Biochemist: The target is a bacterial homing endonuclease LAGLIDADG domain-containing protein.

Target sequence: MEQGLLLGVLIGEGHFGGDGKQPHITVRMHTRHQRLFETLLRLCPESRLYGPYTHGGRNYFQWMVRGQALRESLVPLLDRLPLAETDDYVYERYTEMKRKYGL

Starting binder: QSEEERIAIKSFEQNFKQLRRKIRRAGGKPKKIRRLKNDFIDQFMGFINDEKAARKFVKKQKRKLRKL

Predicted starting complex, target first:
Amino acid sequence: MEQGLLLGVLIGEGHFGGDGKQPHITVRMHTRHQRLFETLLRLCPESRLYGPYTHGGRNYFQWMVRGQALRESLVPLLDRLPLAETDDYVYERYTEMKRKYGL
Amino acid sequence: QSEEERIAIKSFEQNFKQLRRKIRRAGGKPKKIRRLKNDFIDQFMGFINDEKAARKFVKKQKRKLRKL
Repeated sequence: MEQGLLLGVLIGEGHFGGDGKQPHITVRMHTRHQRLFETLLRLCPESRLYGPYTHGGRNYFQWMVRGQALRESLVPLLDRLPLAETDDYVYERYTEMKRKYGL
Repeated sequence: QSEEERIAIKSFEQNFKQLRRKIRRAGGKPKKIRRLKNDFIDQFMGFINDEKAARKFVKKQKRKLRKL
């Protein structure tokens, strides 16, 4: 169940990127989804939760996994999940990040 | 410049006072201060989807925080 939750959240809300040195995966959602972010923190213990942030009257959190935590924890987990079978666009974003950062 | 970049810069500036307070509470401990600065930059860099822009943001904000 929780692995499917992680996959679904990343397909809907995940951003795959980095600063040219280290990769990251982020999720930004309204603070009303606080319990979901608490679940993401539990699923990925080396992840970080930032915020709340306010822009234009909207409040949101940012969940992030980056660098070593991403390379050693989240990527191996994601490689075991059926991302390629579930969503082509997000799989393409994920694999491009992996190629760019040597994952 | 993208909207994500503008949001990252604005959020960085809005939260700068809180960072200064945390650094003051760190009691001059250099490893703790470095972690606070890096974590502060990383959280706002994460708003920026474009990798080049994210790298530029990190470089600029590291320079800004060096004075702290």

Structural biologist: Every structure here is a model, and every binding outcome a prediction rather than a measurement.

Biochemist: What do the binder mutations Q43S and V58A do?

Structural biologist: They bring a large predicted loss, so the starting binder remains our reference. Q43, on helix 2, lies against target Y50 and hydrogen-bonds to Y53 and Q62, while V58, on helix 3, grazes target D19. The mutant has no reliable placement, and neither mutation can be blamed alone.

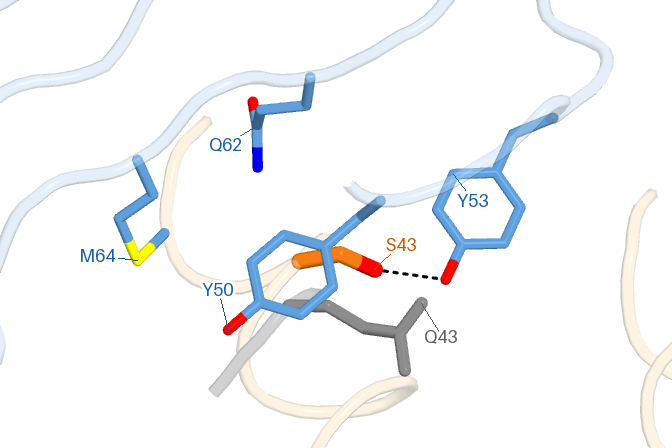
Q43S near target Y50, Y53, Q62 and M64, with the old side chain gray, the new one orange and target residues blue. Each close-up shows one of several predicted models, with close polar atoms joined by dashes; some don't hold up in repeat predictions, and the text doesn't count them.

Biochemist: What about M45A, on helix 2?

Structural biologist: It ranks higher and becomes the reference. Methionine rests against target D19, H24 and R66, whereas alanine just brushes H24. Binder D39 gains a salt bridge to target R66, so removing bulk may let neighboring residues settle closer.

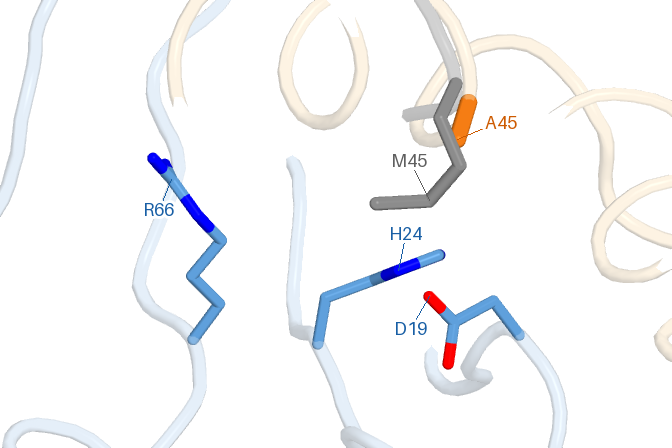
M45A beside target D19, H24 and R66.

Biochemist: And F47R, further along that helix?

Structural biologist: Predicted binding is reduced. Phenylalanine touches target R28, Y53 and Q62. Arginine keeps only R28, where the two positive charges probably repel, and binder E51 loses its salt bridge to target K100.

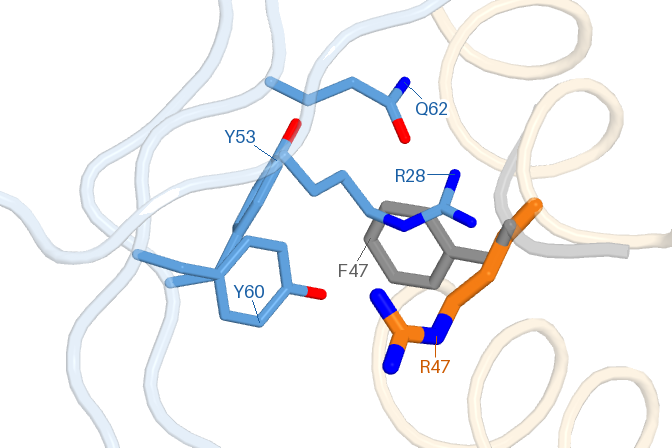
F47R among target R28, Y53, Y60 and Q62.

Biochemist: How does F47L compare with the reference?

Structural biologist: It is predicted to be tolerated, but isn't carried forward. Leucine keeps contact with target Y53, and binder N49 gains a hydrogen bond to target R28. Apparently this position can do without an aromatic ring.

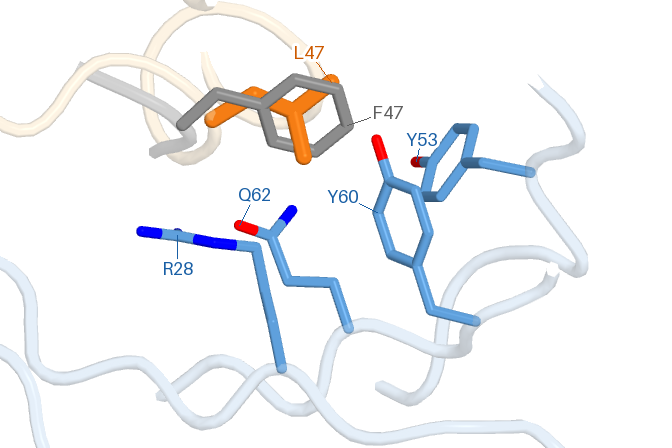
F47L among target R28, Y53, Y60 and Q62.

Biochemist: What happens with E51Y and V58M, both on helix 3?

Structural biologist: That mutant ranks far lower, with no dependable binding geometry. E51 makes a salt bridge to target K100 and a hydrogen bond to Y101, while V58 leans on target D19. Tyrosine cannot supply the charge, though methionine's extra length could also matter.

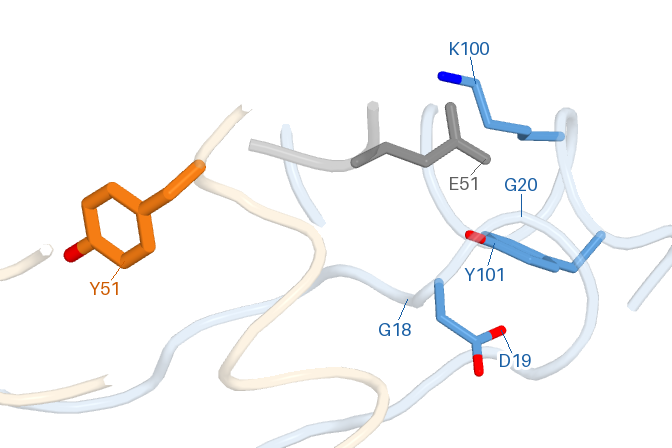
E51Y laid onto the reference pose, near target D19, G20, K100 and Y101.

Biochemist: And R20K with D42Q?

Structural biologist: A predicted gain, and both join the reference. Position 20, on helix 1, makes no lasting target contact either way. On helix 2, D42 forms a salt bridge with target R66 but sits near the negative D19. Glutamine hydrogen-bonds to target D19 and H24 and touches Q22 and R66, making it the likelier contributor, though it isn't tested alone.

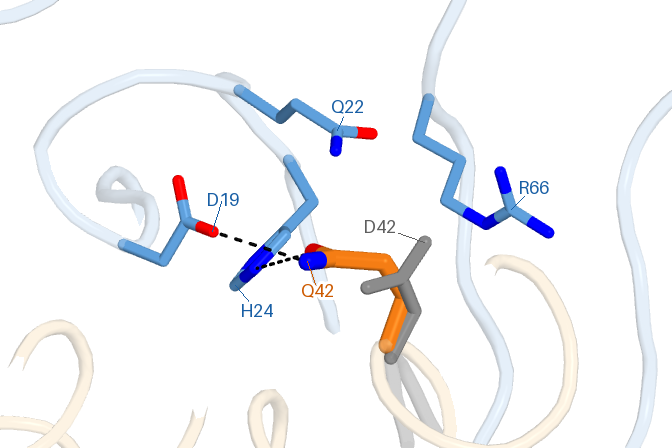
D42Q beside target D19, Q22, H24 and R66.

Biochemist: How do K10R and F44W fare?

Structural biologist: Together they are predicted to be damaging. On helix 1, K10 rests against target H55, which arginine hardly reaches. On helix 2, tryptophan meets target Y53 as phenylalanine does, so the larger ring finds no new partner. Either mutation could be responsible.

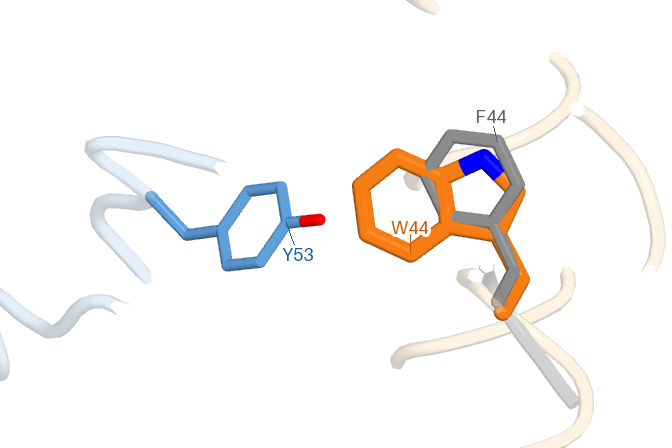
F44W next to target Y53.

Biochemist: What about Q43L with F47W?

Structural biologist: The pair ranks lower. Leucine still lies against target Y50 but cannot make glutamine's hydrogen bond to Y53. Tryptophan reaches target H15 and hydrogen-bonds to Q62, yet leaves Y53 and Y60. Binder G46 also loses its backbone hydrogen bond to target R28. The new contacts seemingly fail to compensate.

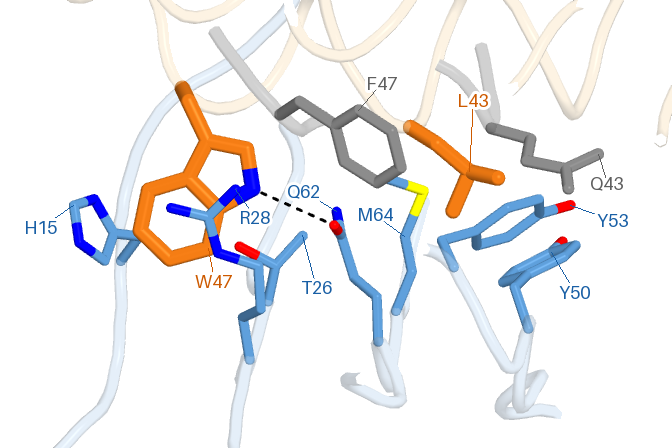
Q43L and F47W with target H15, R28, Y50, Y53 and Q62.

Biochemist: And Q42E alone?

Structural biologist: That gives a predicted loss. Glutamate gives up the hydrogen bonds to target D19 and H24 and returns a negative charge beside D19, which is probably unfavorable. Binder R55 loses its salt bridge to that aspartate too.

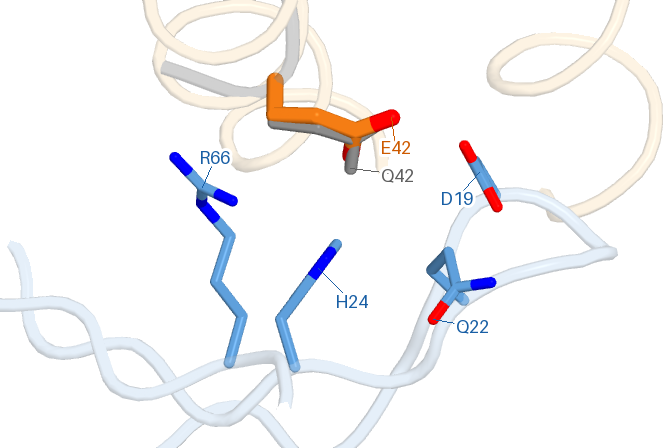
Q42E beside target D19, Q22, H24 and R66.

Biochemist: What comes of F44Y with A45N?

Structural biologist: Predicted binding is sharply reduced. In the reference, F44 lies against target Y53 and A45 only skims target H24. Both replacements add size and polarity, which may be hard to accommodate, but the mutant's placement is too uncertain to show what happens at either position.

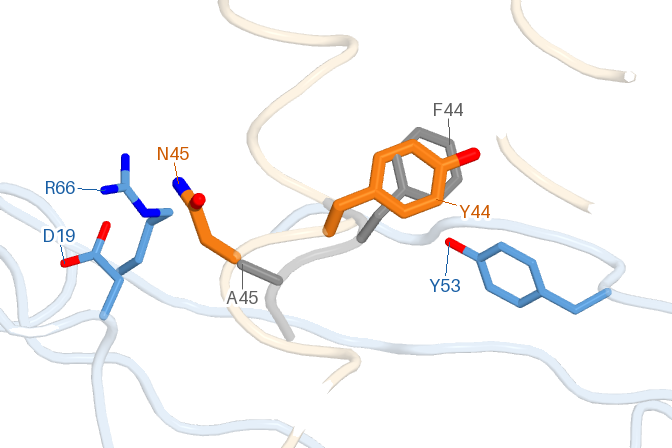
A45N and F44Y near target D19, Y53 and R66.

Biochemist: What does V58L do?

Structural biologist: It reduces predicted binding. Leucine touches target D19 as valine does, so the local contacts don't explain it. Further away, binder Q42 loses its contact with target Q22 and its hydrogen bond to H24, perhaps reflecting a small shift.

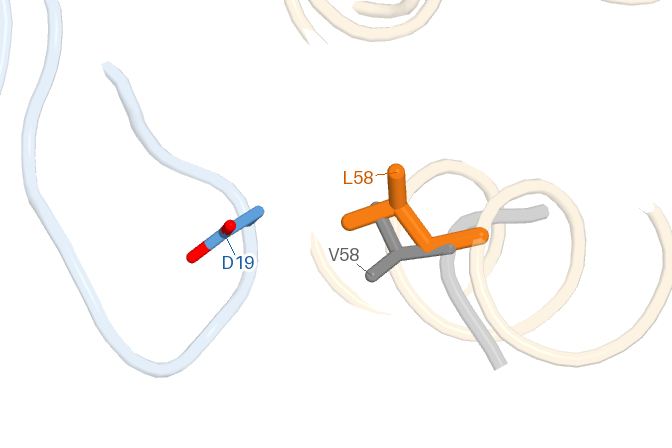
V58L next to target D19.

Biochemist: And R35A, on helix 2?

Structural biologist: Predicted binding is essentially unchanged, and the reference keeps its arginine. Neither side chain has a lasting contact with the target, which probably explains the indifference. Elsewhere, binder D39 gains a hydrogen bond to target Y50 while binder Q42 loses one to target H24.

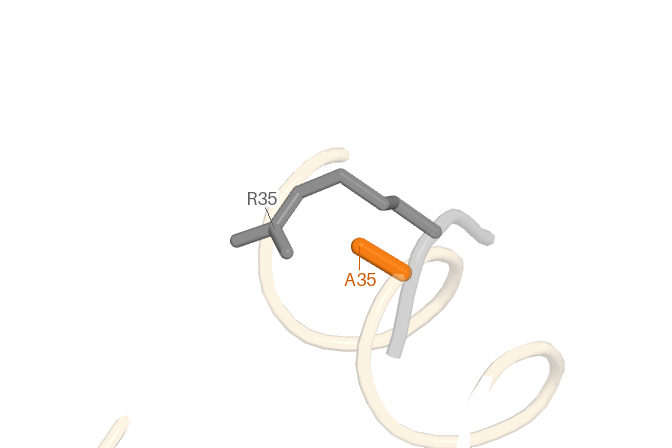
R35A, with no target residue near enough to be drawn.

Biochemist: How about S11L together with Q42E?

Structural biologist: The combination is predicted to be advantageous and becomes the reference. On helix 1, serine's hydrogen bond to target H55 gives way to leucine resting against target Y53, a natural partner for a hydrophobic side chain. Glutamate again drops the hydrogen bonds to target D19 and H24. Since Q42E alone ranks lower against the same reference, the credit points to S11L.

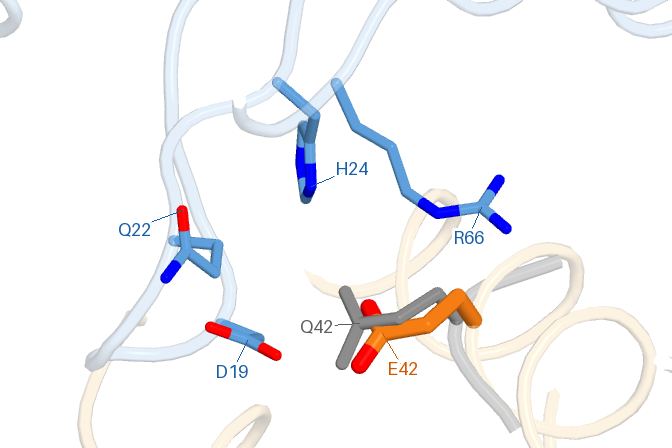
Q42E in the double mutant, beside target D19, Q22, H24 and R66.

Biochemist: What do E42T and F47K do?

Structural biologist: They give a large predicted loss. Threonine removes the negative charge beside target D19 and touches target H24, M64 and R66. Lysine abandons phenylalanine's contacts with target Y53, Y60 and Q62 and puts a positive charge beside R28. The resemblance to F47R suggests repulsion, although threonine may share the blame.

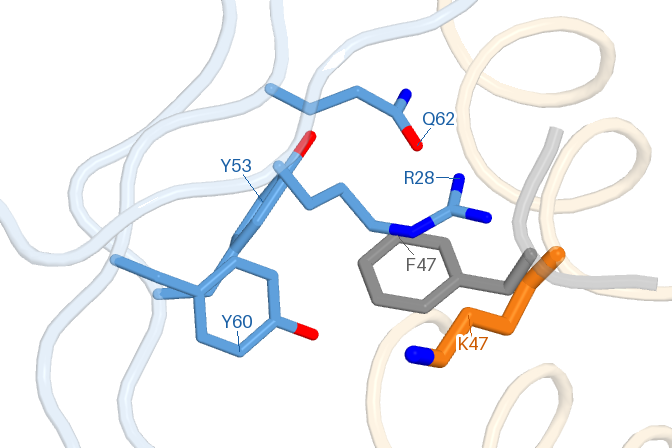
F47K among target R28, Y53, Y60 and Q62.

Biochemist: And G46Y with N49H?

Structural biologist: That pair ranks far lower and settles into no trustworthy arrangement. G46, on helix 2, hydrogen-bonds through its backbone to target R28, while N49, in the following loop, grazes target H15. Where the backbone comes that close, a tyrosine ring may have no room, but histidine's effect can't be separated out.

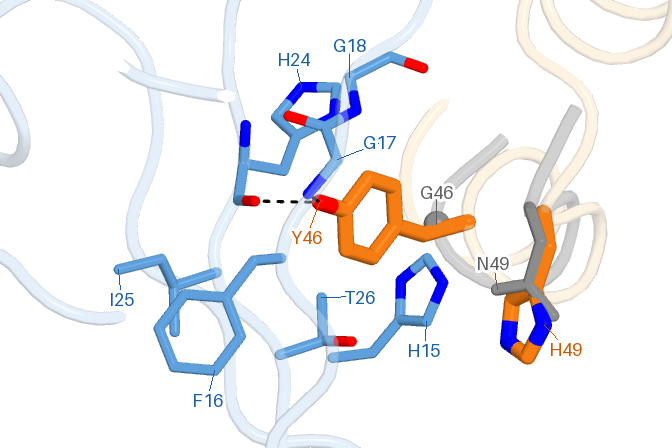
G46Y and N49H near target H15, G17, G18, H24 and T26.

Biochemist: What about E42K with F47L?

Structural biologist: Predicted binding is improved, and both mutations are kept. Lysine replaces the like-charge pairing with a salt bridge to target D19, while still lying against R66. Leucine only skims target R28, Y60 and Q62, which phenylalanine contacts more fully. Binder N49 gains a hydrogen bond to target R28, and binder E51 one to the backbone of target G18. F47L alone is neutral in an earlier background, so the charge reversal is the likelier cause.

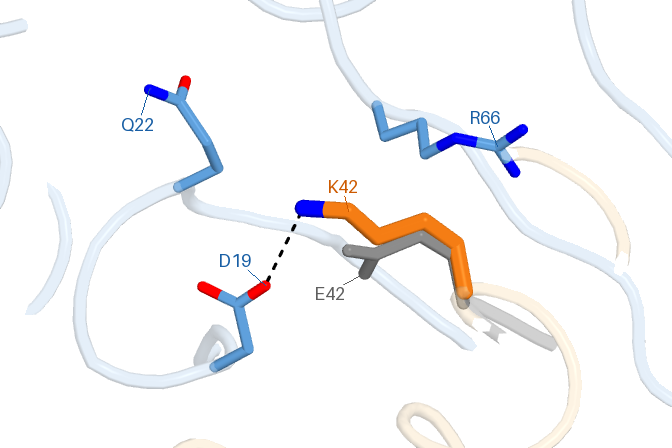
E42K beside target D19, Q22 and R66.

Biochemist: Which design ranks highest overall?

Structural biologist: That last mutant, which carries S11L, R20K, D42K, M45A and F47L relative to the start. It ranks far higher than the starting binder, and its interface is predicted with confidence.

Final binder: QSEEERIAIKLFEQNFKQLKRKIRRAGGKPKKIRRLKNDFIKQFAGLINDEKAARKFVKKQKRKLRKL

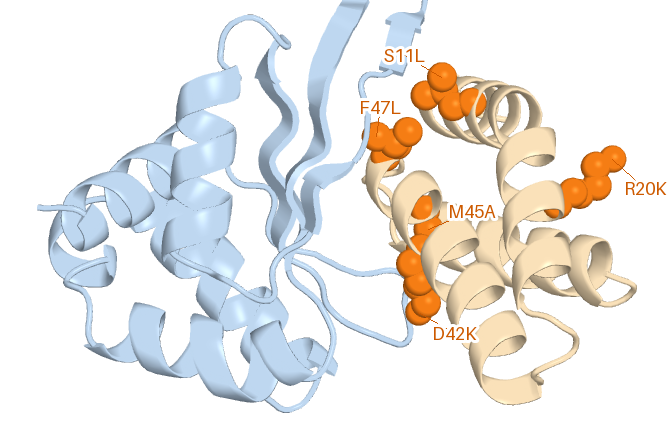
The final complex, with the target pale blue, the binder pale orange and side chains that differ from the start as orange spheres.

Biochemist: So what does this target want from a binder?

Structural biologist: The predictions favor an interface centered on helix 2. Binder D39 forms salt bridges with target R48 and R66, binder Q43 hydrogen-bonds to target Y53 and Q62, and binder F44 rests against that same tyrosine. Position 42 appears to do best when it complements target D19, with lysine's charge or glutamine's hydrogen bonds. Small residues seem to suit positions 45 and 46, and either phenylalanine or leucine serves at 47.

The other helices add support. Leucine is favored at binder position 11, against target Y53 and H55. On helix 3, binder E51 engages target K100 and Y101, while binder A54, R55 and V58 gather around target D19.

The predictions argue against a positive charge at binder position 47, an acid at 42, methionine at 45 and leucine at 58. Replacing binder Q43, F44, G46 or E51 also looks risky, although that evidence comes only from double mutants.